# Shaping an antibody Fv against a Bacteroidota RNA-binding protein

A tyrosine on one of the target's helices was the landmark of this site, with several heavy-chain residues of the starting antibody gathered around its ring. The target was an RNA-binding protein from Bacteroidota, or possibly one domain of it. All structures and binding effects here came from calculation, not from experiment.

Target sequence: MKNTNRSFDAKSLKNILKSFVSQRSLQKGMTNVRVCNAWKDVMGENVFKYTTQIRFSRKTLFIGIKSAALGMELSYKTDIIIKKMNTHLNGDYVNKIIIR

Starting Fv: VH: DVQLQESGPSLVKPSQTLSLTCSVTGDSVTSRFWSWIRKFPGNRLEYMGFVSNKGSTYYNPSLKSRISITRDTSKNQYYLDLNSVTTEDTATYYCANLLLDYWGQGTLVTVSA VL: DIVLTQSPATLSVTPGNSVSLSCRASQSIDDVLHWYQQKSHESPRLLIKYASERMSGIPSRFSGSGSGTDFTLSINSVETEDFGMYFCQQSRTFPLTFGGGTKLEIK

Predicted starting complex, target first:
């Protein structure tokens, strides 16, 4: 989508798509809250305070870490982190973590 | 507490390979990323590279293909090899973790004919 | 590479006075800048991480501030044990880089 986001069709179709996206965005926001809390609880305050972004989509967790050094070190532990997060969440929510 | 100690020769001739050892105590060499840093005369610090907890490496592009960082998990050590040295490689060499909050004492290596 | 420029190169101060050391980055590094002290014949010691977070055991007379490209290390009421070299270091991007240092010496 271009900035502030758009459609190729009539204005009516854009409004329908916008409503559908809003419902998914709300569910994504609720999932992000659960995943954000799990990220904080599993990783602790010392990692969470340096986390700049948490996005969760299609079982992939996207994590921003402000330090490239810390982020690189965490990226080699993602398998362990996934196991801990899914145990905390009591389910198979997270399949992959990408640290940027 | 994590402790790091550099060891190796203090004098190396030009064109030879500079080889240093870092001995790690208080932690496993497989539990963290481990780095080499050097300080030139005149107090300029240069980050040289790391070896990961799984053995993969990163090297500063400034050192190109001259640098190799390896480890021996059975000895709990990691190593620096710097090939084809010149007098410009004279520096104090430090081992450290990747986050640079644990440092060795440093070892001065002089490259001289 | 991100270049960190420290100024001044040398700072002469009478004990008891306060000083500020400057570090400027060639591009924004957010707050991912760290300050080290290095005395003669010692390894660097981490004082401040992430621009303003004082490490445990570091006296409260040390403080850091800044974000983006301009950073300051402040030492209130300098003590004789504070003389030595001070380096800034960024870990926002690889390669990790250091400033050229500021020598703090007795006036």
């Amino acid at each position: 989508m271009k900035n502030t986001n758009r459609s190729f069709d009539a204005k009516s179709l854009k409004n329908i798509l916008k409503s559908f996206v809003s419902q998914r965005s709300l569910q994504k926001g609720m999932t992000n809250v659960r995943v954000c809390n799990a990220w904080k609880d599993v990783m602790g305050e010392n990692v969470f305070k340096y986390t700049t972004q948490i996005r969760f989509s299609r079982k992939t967790l996207f994590i921003g870490i402000k330090s490239a050094a810390l982020g690189m070190e965490l990226s080699y532990k993602t398998d362990i982190i996934i196991k801990k997060m899914n145990t905390h969440l009591n389910g198979d929510y997270v399949n992959k973590i990408i640290i940027r | 507490d994590v402790q790091l100690q550099e060891s190796g020769p203090s004098l190396v001739k030009p064109s030879q390979t500079l080889s240093l050892t870092c001995s790690v105590t208080g932690d496993s060499v497989t539990s963290r990323f481990w780095s080499w840093i050097r300080k030139f005369p005149g107090n300029r610090l240069e980050y040289m590279g790391f070896v990961s907890n799984k053995g993969s490496t990163y090297y500063n592009p400034s050192l190109k293909s001259r640098i190799s960082i390896t480890r021996d998990t059975s000895k709990n050590q990691y190593y620096l090899d710097l090939n084809s040295v010149t007098t410009e490689d004279t520096a104090t060499y430090y081992c450290a973790n990747l986050l640079l909050d644990y440092w060795g004492q440093g070892t001065l290596v002089t490259v001289s004919a | 590479d991100i270049v960190l420029t420290q100024s001044p190169a040398t700072l002469s101060v009478t004990p008891g006075n306060s000083v500020s050391l400057s570090c400027r980055a060639s591009q924004s590094i957010d707050d991912v800048l760290h300050w080290y002290q290095q005395k003669s014949h010692e390894s660097p010691r981490l004082l401040i991480k992430y621009a303003s977070e004082r490490m445990s055991g570091i006296p409260s007379r040390f403080s850091g501030s800044g974000s983006g490209t301009d950073f300051t290390l402040s030492i209130n009421s300098v003590e004789t044990e504070d003389f030595g070299m001070y380096f800034c270091q960024q870990s926002r991007t690889f390669p990790l880089t250091f400033g050229g240092g500021t020598k703090l010496e007795i006036k």

HC and LC mark the antibody's heavy and light chains, numbered sequentially, and unprefixed residues belong to the target. Initially, the HC covered the helix from Ala69 to Tyr76, while the LC met Lys49, Tyr50, the Lys66–Ser67 loop and the helix's first turns. Each design was built on and compared with the reference, meaning the best design up to that point.

## HC p.Asn53Ser

With HC p.Asn53Ser, predicted binding was stronger, and the design became the reference. Both asparagine and the smaller serine only grazed Tyr76 from CDR-H2, so the contacts did not explain the gain.

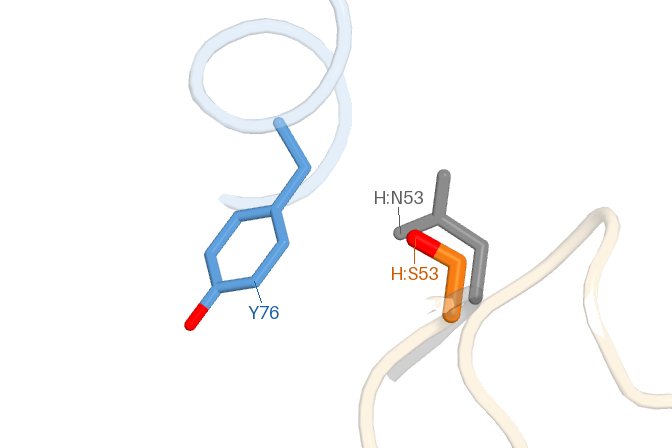
HC p.Asn53Ser beside Tyr76, with the old side chain gray, the new one orange and target residues blue. Only one of the repeated predictions is pictured each time, with dashes for its possible hydrogen bonds; some don't hold up in repeat predictions, and the text doesn't count them.

## LC p.Ser91Arg

LC p.Ser91Arg was expected to be a much weaker binder and was dropped. In CDR-L3, serine had made a main-chain hydrogen bond with the backbone of Ala68. Arginine gave no reliable pose, perhaps because so close an approach left little room for a long, charged side chain.

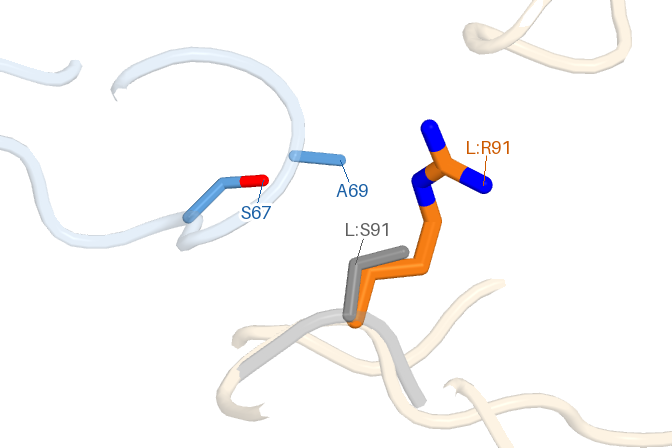
LC p.Ser91Arg with Ser67 and Ala69.

## HC p.Phe33Ala

HC p.Phe33Ala strengthened predicted binding and was carried forward. The CDR-H1 phenylalanine had lain against Met72, Glu73 and Tyr76, whereas alanine kept only the backbone hydrogen bond to Glu73.

Elsewhere, the HC Ser31 backbone gained a hydrogen bond to Lys77, HC Phe50 reached Tyr76, and HC Lys54 formed a salt bridge with Asp79. Removing the ring probably let the neighboring loops settle against the helix.

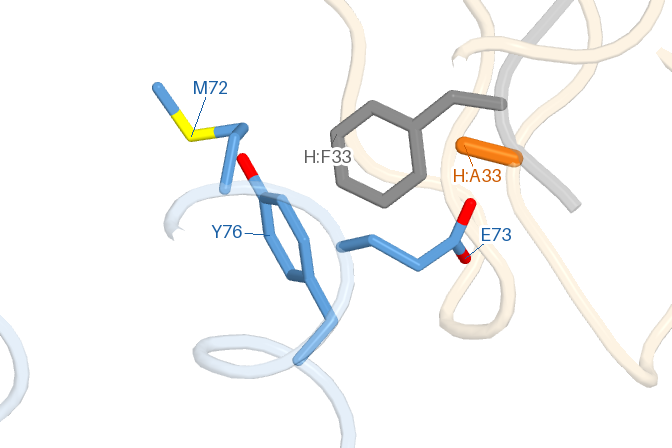
HC p.Phe33Ala with Met72, Glu73 and Tyr76.

## HC p.Leu98Tyr

Predicted binding was far weaker with HC p.Leu98Tyr, so leucine stayed. From CDR-H3 it had nestled against Ala69, Met72 and Glu73. The tyrosine version could not be placed with confidence, suggesting that a rigid ring did not fit there.

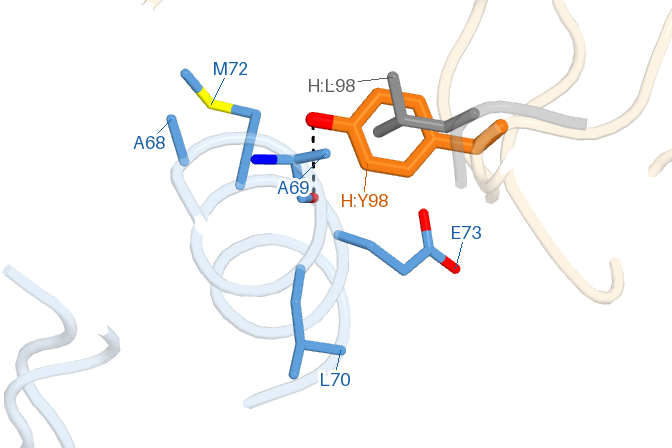
HC p.Leu98Tyr with Ala68, Ala69, Leu70, Met72 and Glu73.

## HC p.Ser52Phe

HC p.Ser52Phe was set aside as a weaker predicted binder. Serine had rested against Tyr76, and phenylalanine reached Glu73 and Lys77 as well. However, HC Lys54 lost Tyr76 and its Asp79 salt bridge, and HC Leu98 lost Glu73. The ring apparently displaced its neighbors.

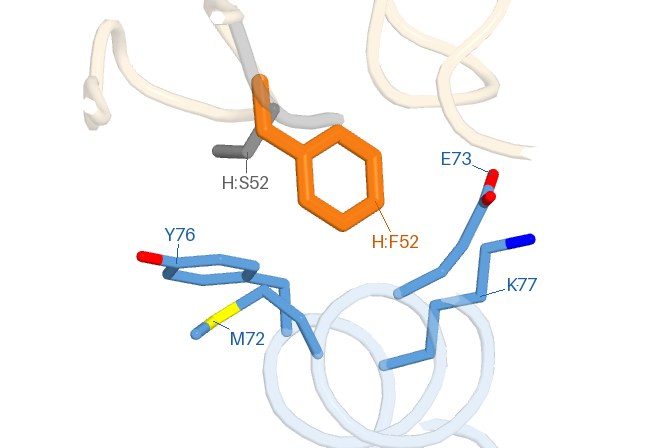
HC p.Ser52Phe with Met72, Glu73, Tyr76 and Lys77.

## LC p.Val32Tyr

LC p.Val32Tyr was expected to bind much more weakly and was not kept. The compact CDR-L1 valine had sat against Lys66 and Ser67. No trustworthy pose emerged with tyrosine, which may have crowded that target loop.

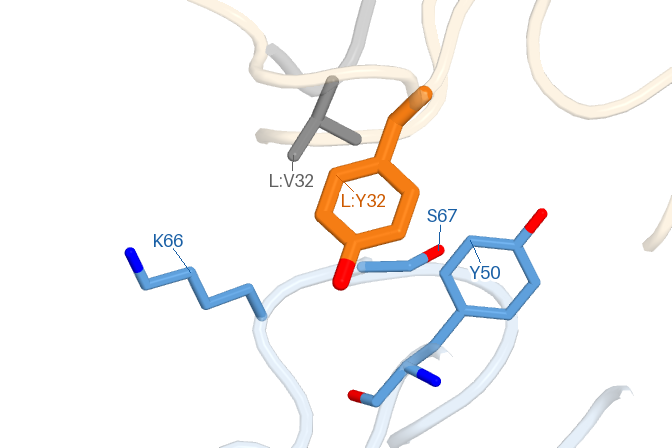
LC p.Val32Tyr with Tyr50, Lys66 and Ser67.

## HC p.Ala33Ser + HC p.Ser53Tyr + LC p.Glu53Asp + LC p.Phe94Met

These substitutions together made predicted binding far weaker and were discarded. HC Ser33 added a hydrogen bond to Glu73, while HC Tyr53 bonded to the Tyr76 backbone and touched Tyr76, Lys77 and Ile80.

The shorter LC Asp53 kept the Lys49 salt bridge and Tyr50 hydrogen bond but lost its packing against Tyr50. LC Met94 retained Met72 while giving up Ala68 and Ala69, and HC Leu98 lost Met72. The lost packing may have outweighed the additions, but no single substitution could be blamed.

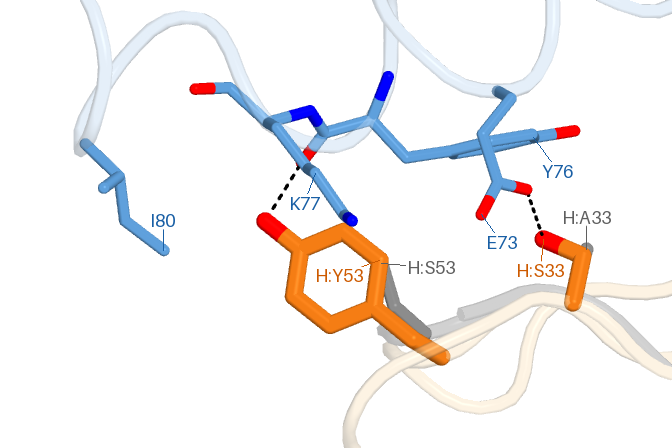
HC p.Ser53Tyr and HC p.Ala33Ser with Glu73, Tyr76, Lys77 and Ile80.

## HC p.Ala33Thr + HC p.Phe50Leu + HC p.Ser53Asp + LC p.Glu53Tyr

This combination was expected to be a far weaker binder, leaving the reference unchanged. HC Thr33 hydrogen-bonded to Glu73, but the backbone bond disappeared. HC Leu50 kept Met72, HC Asp53 leaned on Lys77, and both HC Leu50 and HC Lys54 were out of contact with Tyr76. LC Tyr53 abandoned the glutamate's links to Lys49 and Tyr50. Any of these losses could have contributed.

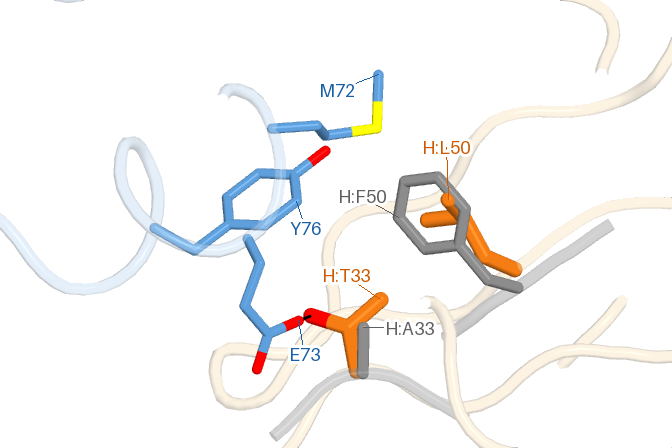
HC p.Phe50Leu and HC p.Ala33Thr with Met72, Glu73 and Tyr76.

## LC p.Tyr50Phe

LC p.Tyr50Phe left predicted binding about the same and was not adopted. Either CDR-L2 ring lay against the target's Tyr50, Lys66 and Ser67, so the hydroxyl seemed dispensable.

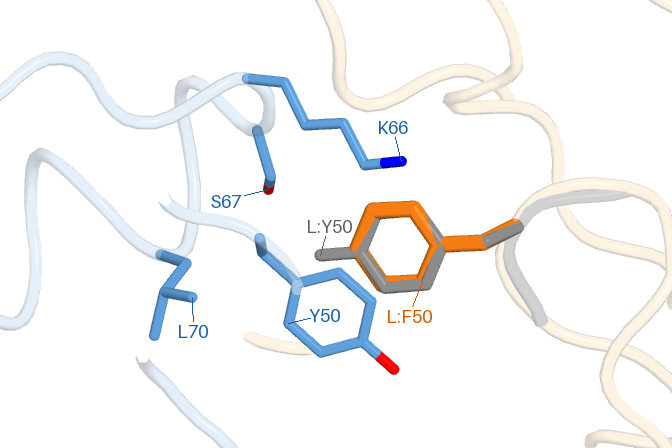
LC p.Tyr50Phe with the target's Tyr50, Lys66, Ser67 and Leu70.

## HC p.Ser52Met

With HC p.Ser52Met, predicted binding fell sharply, and serine was retained. Methionine added Met72 to the existing Tyr76 contact, but HC Phe50 and HC Lys54 both came away from Tyr76. As with phenylalanine, extra bulk seemed to cost the neighbors their places.

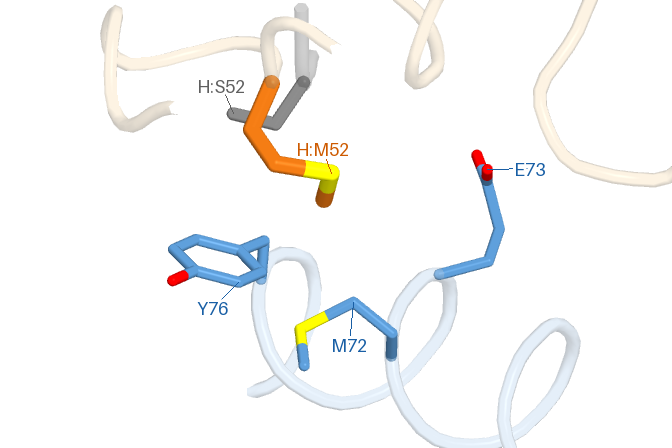
HC p.Ser52Met with Met72, Glu73 and Tyr76.

## HC p.Ser56Arg

HC p.Ser56Arg was expected to bind about as well as the reference, which stood. Arginine touched Tyr76 as serine had, and its charge found no salt-bridge partner.

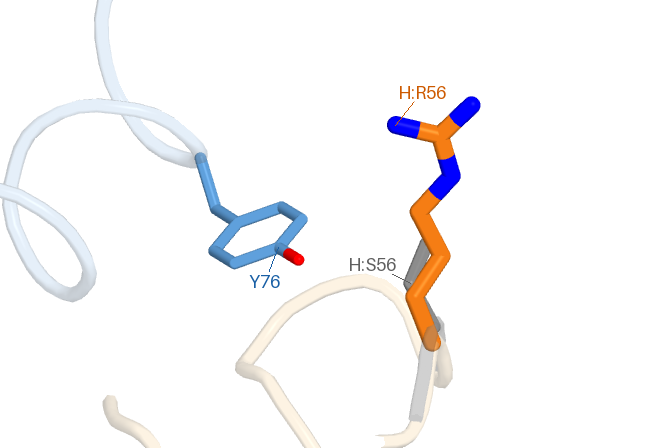
HC p.Ser56Arg beside Tyr76.

## HC p.Arg32Lys + HC p.Ala33Ile + HC p.Ser53Gly + LC p.Phe94Tyr

Predicted binding was much weaker for this set, and it was dropped. HC Lys32 remained peripheral, and HC Gly53 made a backbone hydrogen bond to Tyr76. HC Ile33 met Met72 and Tyr76 but lost the bond to Glu73, while LC Tyr94 kept only Ala68.

The contacts gained with HC p.Phe33Ala vanished too. That would fit renewed crowding at HC position 33, although this design did not isolate it.

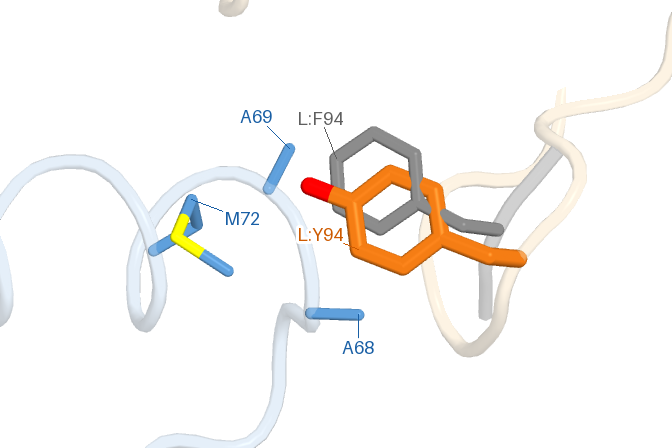
LC p.Phe94Tyr with Ala68, Ala69 and Met72.

## LC p.Phe94Pro

LC p.Phe94Pro made no real difference to predicted binding and was not taken forward. Proline lost Ala69 but still covered Ala68 and Met72, suggesting that this CDR-L3 position did not need an aromatic ring.

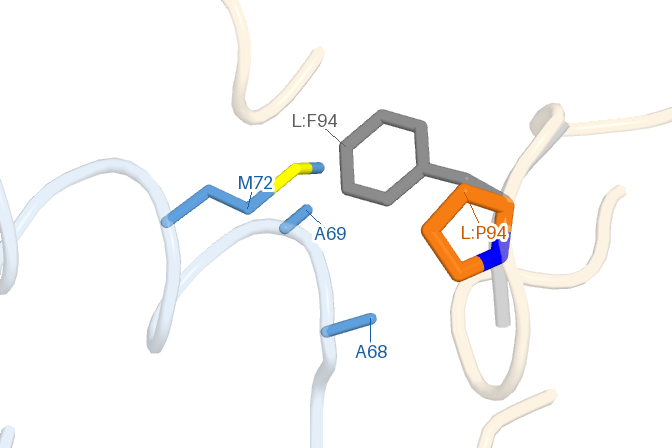
LC p.Phe94Pro with Ala68, Ala69 and Met72.

## HC p.Val29Ile + HC p.Thr57Ala + LC p.Asp30Ser + LC p.Phe94Met

This design was expected to be a stronger binder and became the reference. The first three positions had no consistent target contact before or after. LC Met94 held Ala68 and Met72 but not Ala69. LC Arg92 gained a hydrogen bond to the Lys66 backbone, while HC Leu98 lost Met72.

Subtle loop shifts may have helped, but the credit could not be divided. LC p.Phe94Met had also appeared in a much weaker predicted binder.

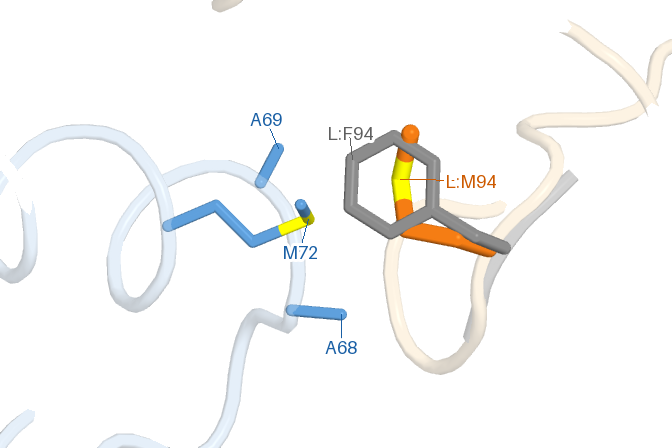
LC p.Phe94Met with Ala68, Ala69 and Met72.

## LC p.Ser91Leu

LC p.Ser91Leu weakened predicted binding and was not kept. Leucine preserved the Ala68 backbone bond, added a backbone hydrogen bond to Ser67 and touched Ala69. LC Arg92 also gained a main-chain bond with Ala68. These additions did not explain the decline, though a preference for small residues would fit both this result and the one with arginine.

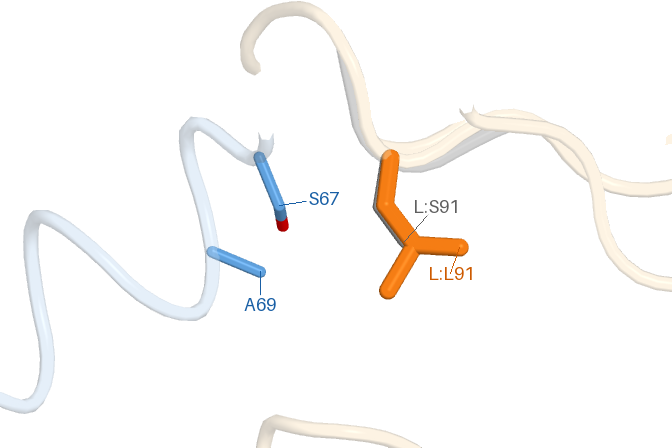
LC p.Ser91Leu with Ser67 and Ala69.

## HC p.Phe50Met + HC p.Ser52Asp + HC p.Leu98Phe + HC p.Leu99Ile

Together these gave a far weaker predicted binder, which was discarded. The original residues had lined the helix at Ala69, Leu70, Met72, Glu73 and Tyr76, and the variant had no dependable pose. A ring at HC position 98 echoed the earlier tyrosine, but the cause remained unresolved.

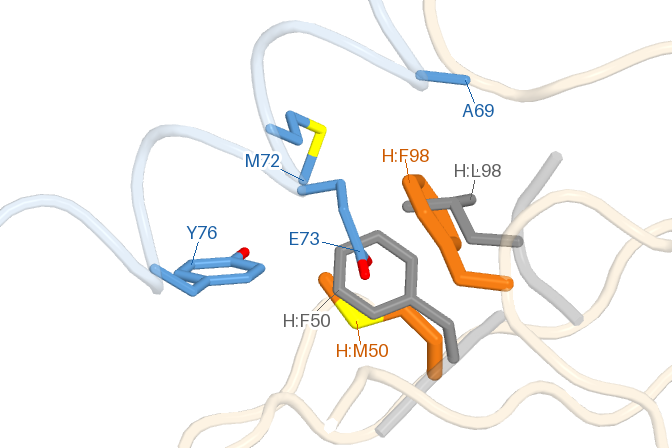
HC p.Leu98Phe and HC p.Phe50Met with Ala69, Met72, Glu73 and Tyr76.

## LC p.Asp31Thr

Predicted binding was essentially unchanged by LC p.Asp31Thr, so aspartate stayed. Its salt bridge and packing with Lys66 gave way to a hydrogen bond, and LC Leu96 lost Ala69. A neutral polar partner apparently sufficed for this lysine.

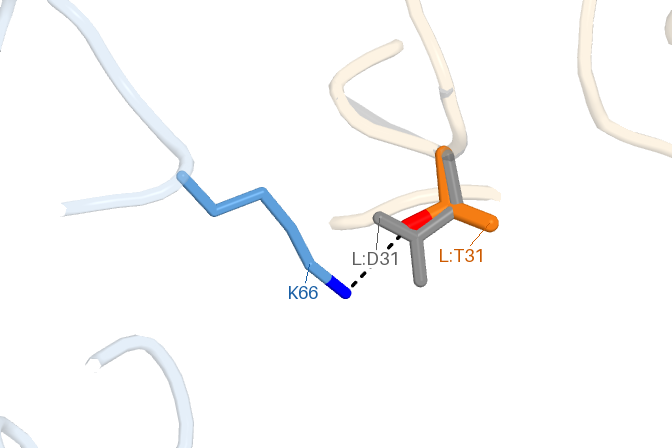
LC p.Asp31Thr beside Lys66.

## What the predictions favored

The best design carried HC p.Val29Ile + HC p.Phe33Ala + HC p.Asn53Ser + HC p.Thr57Ala + LC p.Asp30Ser + LC p.Phe94Met. It had a confidently modelled interface and was expected to be a much stronger binder than the starting Fv.

Final Fv: VH: DVQLQESGPSLVKPSQTLSLTCSVTGDSITSRAWSWIRKFPGNRLEYMGFVSSKGSAYYNPSLKSRISITRDTSKNQYYLDLNSVTTEDTATYYCANLLLDYWGQGTLVTVSA VL: DIVLTQSPATLSVTPGNSVSLSCRASQSISDVLHWYQQKSHESPRLLIKYASERMSGIPSRFSGSGSGTDFTLSINSVETEDFGMYFCQQSRTMPLTFGGGTKLEIK

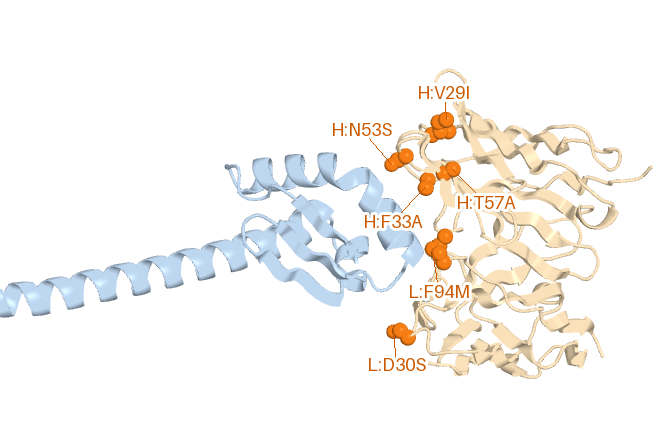
The final complex, with the target pale blue, the binder pale orange and side chains differing from the start as orange spheres.

Along the target helix, the predictions favored small residues at HC positions 33 and 52. These seemed to leave room for HC Phe50 and HC Lys54 to meet Tyr76, and for polar links to Glu73, Lys77 and Asp79. HC Leu98 and HC Leu99 supplied aliphatic cover around Ala69 and Leu70.

On the LC side, they favored compact Val32 against the target's Lys66–Ser67 loop and small Ser91 at its Ala68 backbone. Either tested ring served at LC position 50, as did aspartate or threonine at LC position 31. Nonpolar residues of varied shape could cover Ala68 and Met72 from LC position 94. LC Glu53 paired with Lys49 and Tyr50, though its value was never tested alone.

The main thing to avoid was added bulk at HC positions 33, 52 and 98 and LC positions 32 and 91. Even when a larger side chain touched more of the target, predicted binding could be weaker.